# Mutations in a minibinder against a Nectriaceae cupin

The target is a cupin type-2 domain-containing protein from the fungal family Nectriaceae, and the sequence shown may be one domain of it. Its site is a largely hydrophobic pocket of strands, bordered by loops and a C-terminal helix.

Target sequence: MLSEATPLPPVNRYITTHDTNGKAIWDTSLPVEVPSQRSGGFTMHTSYVNTQSSPDHNDDADLESYRENLVESDVAPVSGSVLRVVDFWPGFPAVLHRTASVDYGIVLDGEVECILDDGASRTFKRGDIVIQRGTIHAWKNTSKEVARICFTLLPTPSIKIQGKELEVHHLSDFGRLAEEYTV

Starting binder, 93 residues: GLAEIVEKQLDKLSKKEQNELFNIMIEYEKKYAIEDLPEMVEENAEEIMKKPAVKKVYDMVEKDAGRPLDEEEVLDVLRLILLMYWAKMVAQF

Predicted structure:
Amino acid sequence: MLSEATPLPPVNRYITTHDTNGKAIWDTSLPVEVPSQRSGGFTMHTSYVNTQSSPDHNDDADLESYRENLVESDVAPVSGSVLRVVDFWPGFPAVLHRTASVDYGIVLDGEVECILDDGASRTFKRGDIVIQRGTIHAWKNTSKEVARICFTLLPTPSIKIQGKELEVHHLSDFGRLAEEYTV
Amino acid sequence: GLAEIVEKQLDKLSKKEQNELFNIMIEYEKKYAIEDLPEMVEENAEEIMKKPAVKKVYDMVEKDAGRPLDEEEVLDVLRLILLMYWAKMVAQF
Repeated sequence: MLSEATPLPPVNRYITTHDTNGKAIWDTSLPVEVPSQRSGGFTMHTSYVNTQSSPDHNDDADLESYRENLVESDVAPVSGSVLRVVDFWPGFPAVLHRTASVDYGIVLDGEVECILDDGASRTFKRGDIVIQRGTIHAWKNTSKEVARICFTLLPTPSIKIQGKELEVHHLSDFGRLAEEYTV
Repeated sequence: GLAEIVEKQLDKLSKKEQNELFNIMIEYEKKYAIEDLPEMVEENAEEIMKKPAVKKVYDMVEKDAGRPLDEEEVLDVLRLILLMYWAKMVAQF
């Protein structure tokens, strides 16, 4: 069953561009309200995607690349940068994972716990900033209210410790969710 | 094991097929929490198996096993397909 907590408001996004004379203007080709999908205890608002680490504003190449990816699943690997707002509904379970990225997370509303290895954890509230440098982590919402985090993700090389590459998230480990969930 | 086989087959799905798996989760969320997914699969196995992306993964798992799967194994594969896809989405943040 879905939580009965009060949903947070839609995420609104405002994009700038240029007219043919180089005047700065507001883009009108994309909707202001970011599309969102609620499933499995979270709501995903993918707000912007760059496919290149150095976006090219000429001829709106970066904006057009984003438009071309609007029908893509949110599971695609980050190739340039992603701006993503995530709502964590009450009872959202912790699932440990790693991505090869630096993640800037800014808590916009509510409370959320970030859990690292061996149960090392910290609870964050509105205004707190979380910087994930390719670390294994899980988000957990044990509160009774929806929490919201704005993430910016930038890809990084894989991490090596003592010559061994740290593994990016393991889907085979998720098969244990039916018996033992994350915590 | 079965989980590794399922994972390999999930990685081969198109983005459209992956979205079909995500939409199954949405369809059942009004009645089932994620913790109840094993029960949801048991109660709705026939409907879930009819989804093309599910059938595709299931058929490849059965082929790799080289034998028909029994009733409980079928349910376990369906559970893995959906649970592992949900976890793949969560892994994006």

The binder's fifth helix carries its last residue, Phe93, into the pocket, while its second helix runs past target Gln37 to Gly40, Glu72 and Ser73. All structures and outcomes here are computed predictions of the interface, not measurements. Each mutant is built on and compared with the incumbent, the best design so far.

## 1. Position 29

The first mutant has isoleucine in place of Glu29, which touches target Leu2 and Ser39 and hydrogen-bonds to the Gly40 backbone. Predicted affinity falls sharply, and no reliable binding mode emerges. A β-branched side chain may fit poorly where this helix meets the target loop.

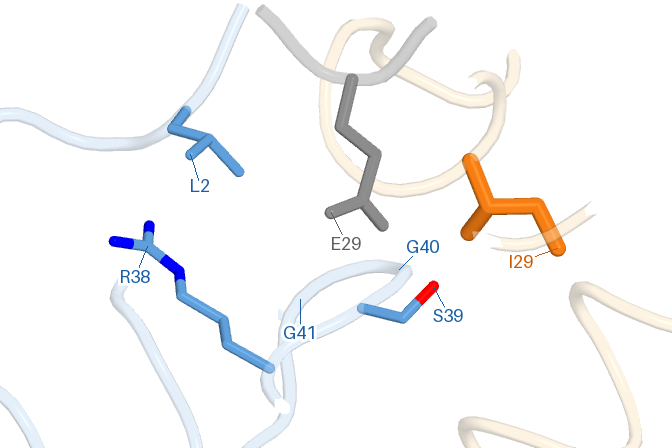
Isoleucine (new, orange) in place of Glu29 (old, gray), with target Leu2, Ser39 and Gly40 in blue. Throughout, dashed lines are the polar contacts of just the one model drawn; the text goes by what most predictions agree on, which may be fewer bonds.

## 2. Position 93

Aspartate goes in place of Phe93, whose ring sits among target Phe42, Met44, Val86, Phe88, Phe92 and Phe151 while its backbone hydrogen-bonds to His137 and Trp139. The mutation is predicted to be severely damaging. The binder cannot be placed with confidence, probably because burying a charge among these nonpolar residues is costly.

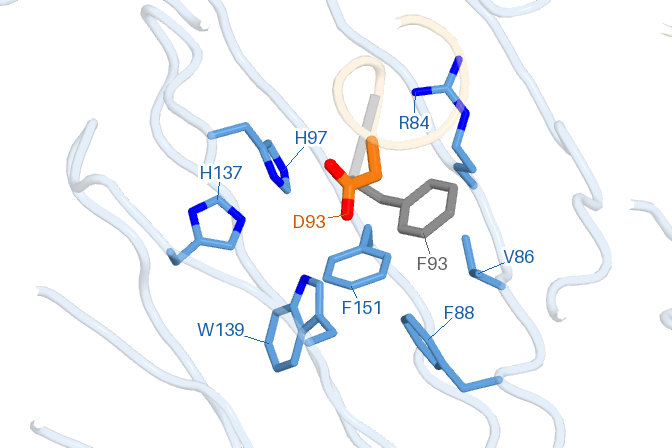
Aspartate in place of Phe93, with target Val86, Phe88, Trp139 and Phe151.

## 3. Position 3

This mutant carries serine in place of Ala3, a first-helix residue with no lasting target contact. The change is predicted to be neutral, and the incumbent stays. Serine is equally uninvolved, which likely explains the result, although the backbone of binder Ala91 gains a hydrogen bond to target Thr99.

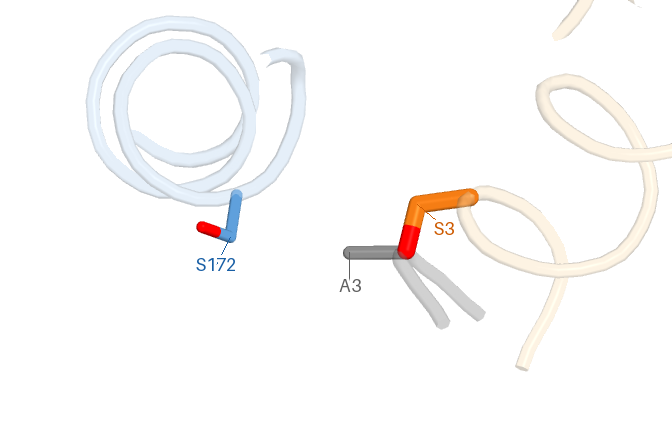
Serine in place of Ala3, with target Ser172.

## 4. Positions 86 and 92

Tyrosine in place of Trp86 accompanies arginine in place of Gln92. The tryptophan hydrogen-bonds to target Gly40 and lies against Phe42, Pro93 and Val95; the glutamine touches target Val75 and bonds through its backbone to Arg84. Predicted affinity falls, and the new contacts are uncertain. The smaller ring may cover less surface, or arginine may repel target Arg84.

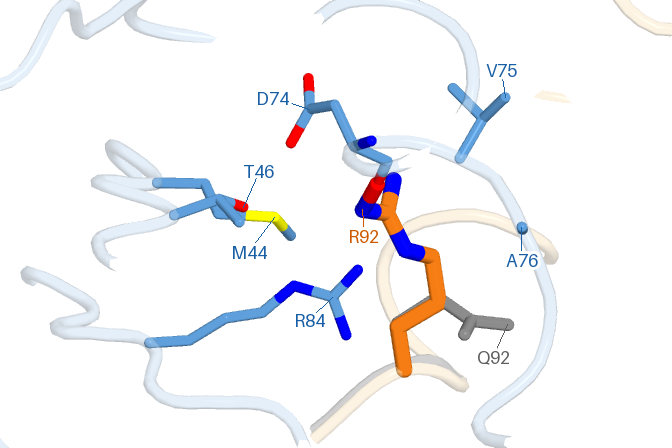
Arginine in place of Gln92, with target Asp74, Val75 and Arg84.

## 5. Position 93

Isoleucine in place of Phe93 puts an aliphatic group where the ring meets the target's pocket. This is predicted to be strongly deleterious, leaving no dependable pose. Hydrophobicity alone seems insufficient, and the ring's size and flatness probably matter.

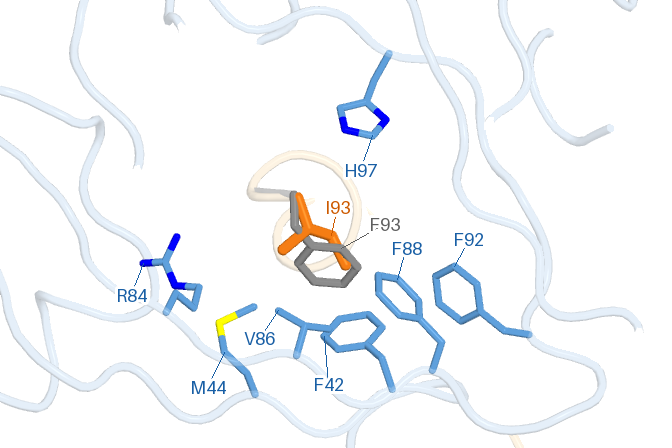
Isoleucine in place of Phe93, with target Phe42, Met44, Val86 and Phe88.

## 6. Positions 29 and 87

Here phenylalanine stands in place of Glu29, beside target Ser39 and Gly40, and lysine in place of Ala87, which rests on target Phe174. Predicted affinity falls steeply, and the complex is poorly defined. Either a rigid ring crowding the loop or a long, charged chain against the target helix could be responsible.

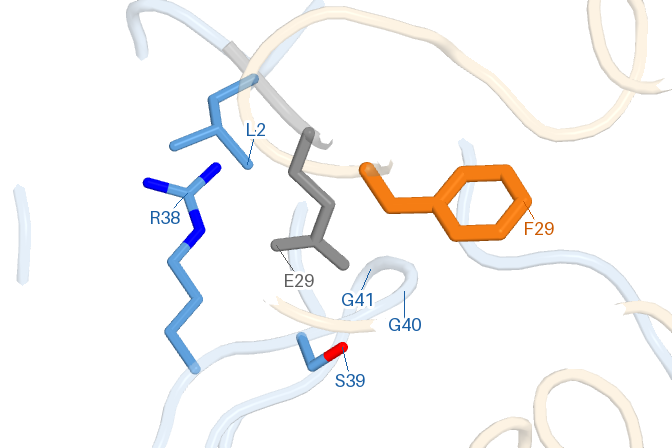
Phenylalanine in place of Glu29, with target Leu2, Ser39 and Gly40.

## 7. Positions 32 and 83

The mutations are alanine in place of Tyr32, a loop residue grazing target Met1, and histidine in place of Leu83, which contacts target Ala178. Together they are predicted to be highly damaging, with no trustworthy pose. Polar histidine may suit the target helix poorly, though losing the tyrosine could also matter.

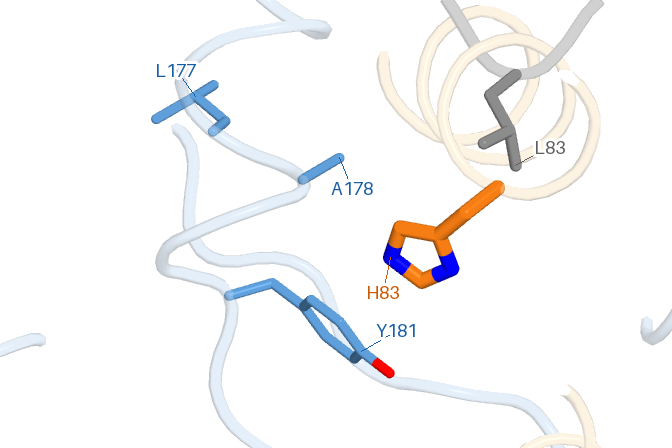
Histidine in place of Leu83, with target Leu177, Ala178 and Tyr181.

## 8. Position 31

Leucine goes in place of Lys31, a loop residue that only brushes target Met1. Predicted affinity rises, and this mutant becomes the incumbent. Leu31 lies against target Gly40 and forms a backbone hydrogen bond with it, while binder Tyr32 pairs with the target Gly41 backbone and touches Arg38. Binder Phe22 and Glu29 lose contact with target Ser39. Leucine may settle the loop into a shape that allows backbone pairing.

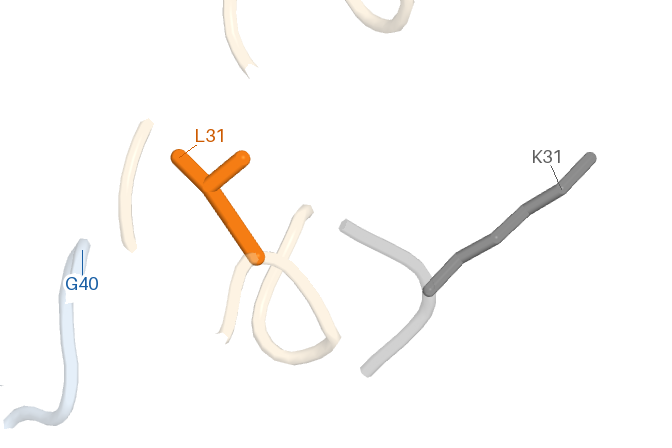
Leucine in place of Lys31, with target Gly40.

## 9. Positions 83 and 93

Methionine in place of Leu83, which now contacts target Leu177, Ala178 and Tyr181, is paired with isoleucine in place of Phe93 in the pocket. Predicted affinity falls a long way, and no convincing pose remains. Losing the ring could suffice, as in mutant 5, so methionine's effect is unknown.

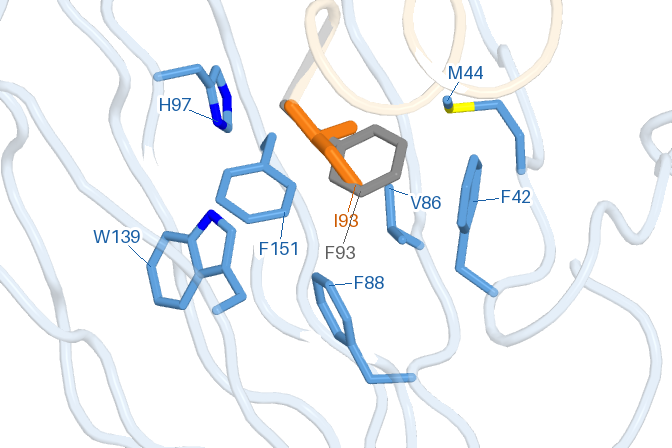
Isoleucine in place of Phe93, with target Phe42, Phe88 and Phe151.

## 10. Positions 26 and 83

This mutant has leucine in place of Ile26, which touches target Gln37, and glutamate in place of Leu83, on the target helix. The pair is predicted to be deleterious. Leu26 only skims target Arg38, Glu83 scarcely reaches target Phe174, and binder Pro38 leaves target Tyr181. A carboxylate probably disrupts the nonpolar patch, but position 26 may share the blame.

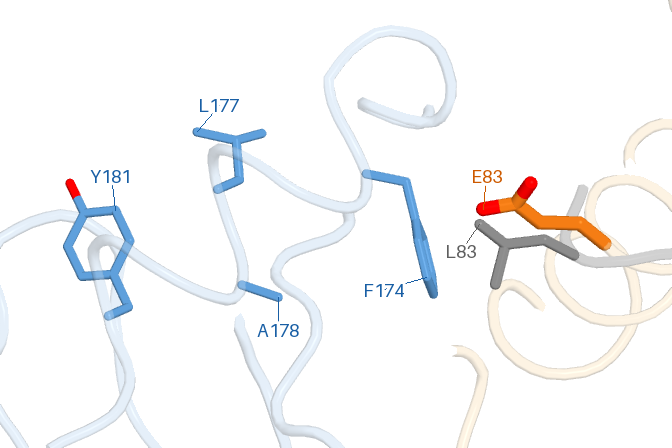
Glutamate in place of Leu83, with target Phe174, Leu177, Ala178 and Tyr181.

## 11. Positions 7 and 93

Arginine in place of Glu7, in marginal contact with target His170, joins isoleucine in place of Phe93, the pocket residue. Predicted affinity falls. Arg7 meets target Phe174, and Ile93 keeps the backbone hydrogen bonds but misses target Met44, Phe92 and Phe151. An underfilled pocket is the likely cost.

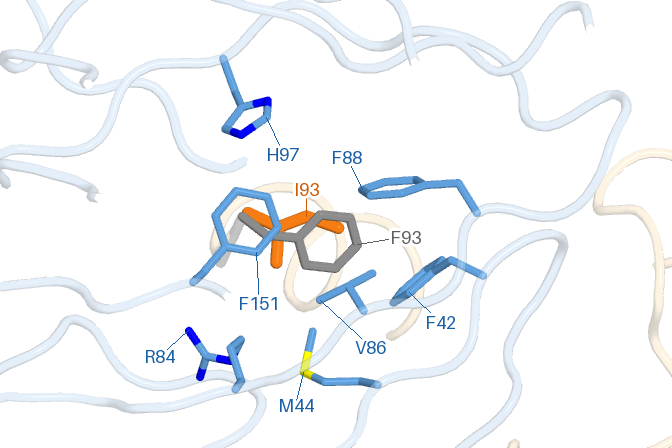
Isoleucine in place of Phe93, with target Phe42, Met44, Val86 and Phe151.

## 12. Positions 29 and 76

Methionine goes in place of Glu29, which has no stable contact in the incumbent, and threonine in place of Asp76, which touches target Thr182 and hydrogen-bonds to the Val183 backbone. The combination is predicted to be strongly advantageous, and both mutations are carried forward.

Met29 rests on target Gly40, whose backbone now pairs with binder Met29 and Tyr32 instead of Leu31. Thr76 makes little contact, but binder Arg79 and Asp36 gain hydrogen bonds to the backbones of target Thr182 and Met1, respectively. Flexible methionine may fit the loop where isoleucine and phenylalanine could not, and removing aspartate may ease repulsion from the target's C-terminal carboxylate. Their contributions cannot be separated.

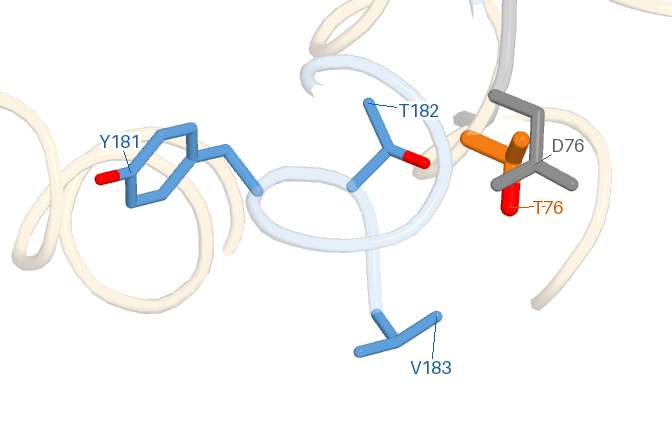
Threonine in place of Asp76, with target Tyr181, Thr182 and Val183.

## 13. Positions 15 and 93

Leucine appears both in place of Lys15, which forms a salt bridge with target Glu72, and in place of Phe93 in the pocket. The result is predicted to be damaging. The salt bridge disappears, and Leu93 keeps most pocket contacts but falls short of target Phe151. Either loss could explain the decline.

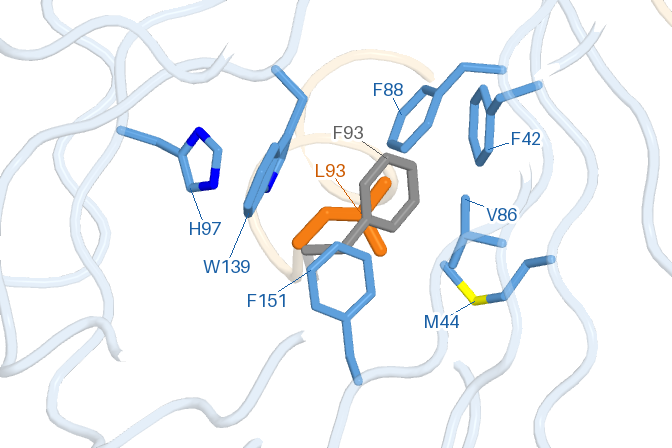
Leucine in place of Phe93, with target Phe42, Met44, Phe88 and Phe151.

## 14. Positions 22 and 25

The second helix takes lysine in place of Phe22, which touches target Val75, and glutamine in place of Met25, whose backbone hydrogen-bonds to target Ser39. Predicted affinity rises, making this the incumbent. Lys22 forms a salt bridge with target Asp74, and the Gln25 side chain hydrogen-bonds to target Ser39, which binder Met29 now also touches. Polar partners appear to suit this rim, though neither mutation is tested alone.

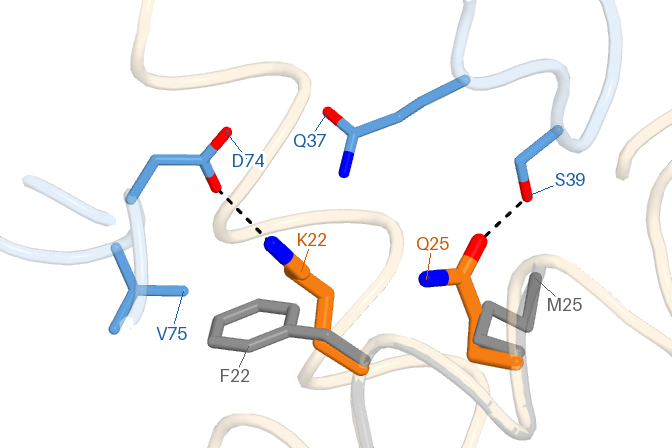
Lysine in place of Phe22 and glutamine in place of Met25, with target Gln37, Ser39, Asp74 and Val75.

## 15. Positions 79 and 93

Lysine in place of Arg79, which hydrogen-bonds to the target Thr182 backbone, comes with isoleucine in place of Phe93 in the pocket. The mutant is predicted to be deleterious. Lys79 preserves arginine's contacts, whereas Ile93 loses target Phe42, Met44 and Phe92, so the missing ring is the likelier cause.

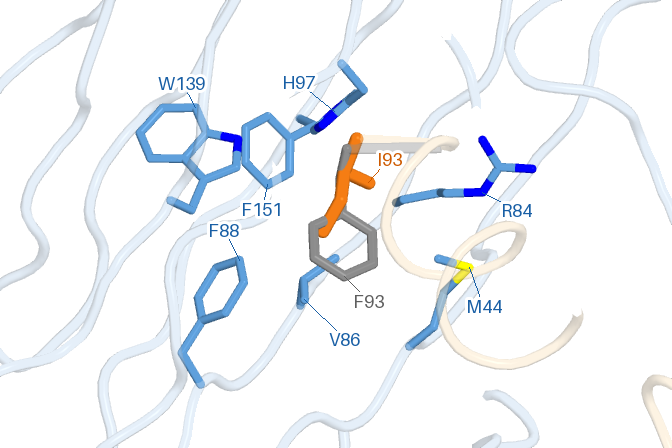
Isoleucine in place of Phe93, with target Met44, Val86, Phe88 and Phe151.

## 16. Positions 25 and 33

Tyrosine goes in place of Gln25, the partner of target Ser39, and in place of Ala33, which lightly touches target Met1, Leu2, Gly40 and Gly41. Predicted affinity falls. Tyr25 hydrogen-bonds to target Ser39 and Gly40, and Tyr33 reaches target Ser3, Gly41 and Trp89, while binder Met29 and Trp86 lose their packing against target Ser39. This mixed exchange does not clearly explain the outcome.

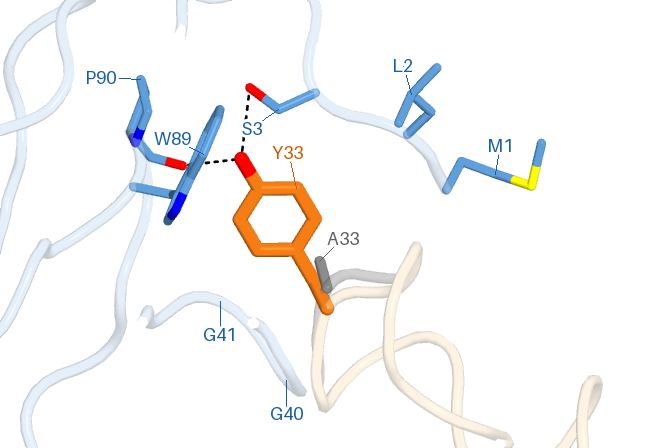
Tyrosine in place of Ala33, with target Ser3, Gly41 and Trp89.

## The best design and what the target favors

Mutant 14 is the best overall, with a confidently modelled interface and predicted binding far better than the start's. It carries Lys22, Gln25, Met29, Leu31 and Thr76.

Final sequence: GLAEIVEKQLDKLSKKEQNELKNIQIEYMKLYAIEDLPEMVEENAEEIMKKPAVKKVYDMVEKDAGRPLDEEEVLTVLRLILLMYWAKMVAQF

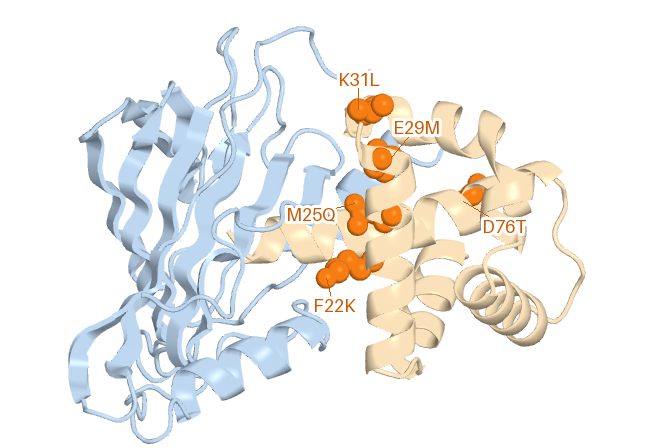
The final complex, with the target pale blue, the binder pale orange and side chains that differ from the start as orange spheres.

Above all, the predictions favor phenylalanine at binder position 93, filling the pocket with its backbone bonded to target His137 and Trp139. Every mutant with aspartate, isoleucine or leucine there ranks lower. They also favor keeping binder Leu83 and a small Ala87 toward the target helix, and Trp86 and Gln92 near the pocket, although that evidence comes from paired mutations.

Around the rim, the predictions favor Leu31 and flexible Met29 in a binder segment that pairs with the backbone of target Gly40 and Gly41. The preferred design also has Lys15 and Lys22 facing target Glu72 and Asp74, Gln25 facing target Ser39, and neutral Thr76 near the target's C-terminus; of these rim choices, only Leu31 is tested alone. The predictions argue against charge or a smaller side chain in the pocket, isoleucine at binder position 29 and, more tentatively, polar residues at 83 or paired tyrosines at 25 and 33.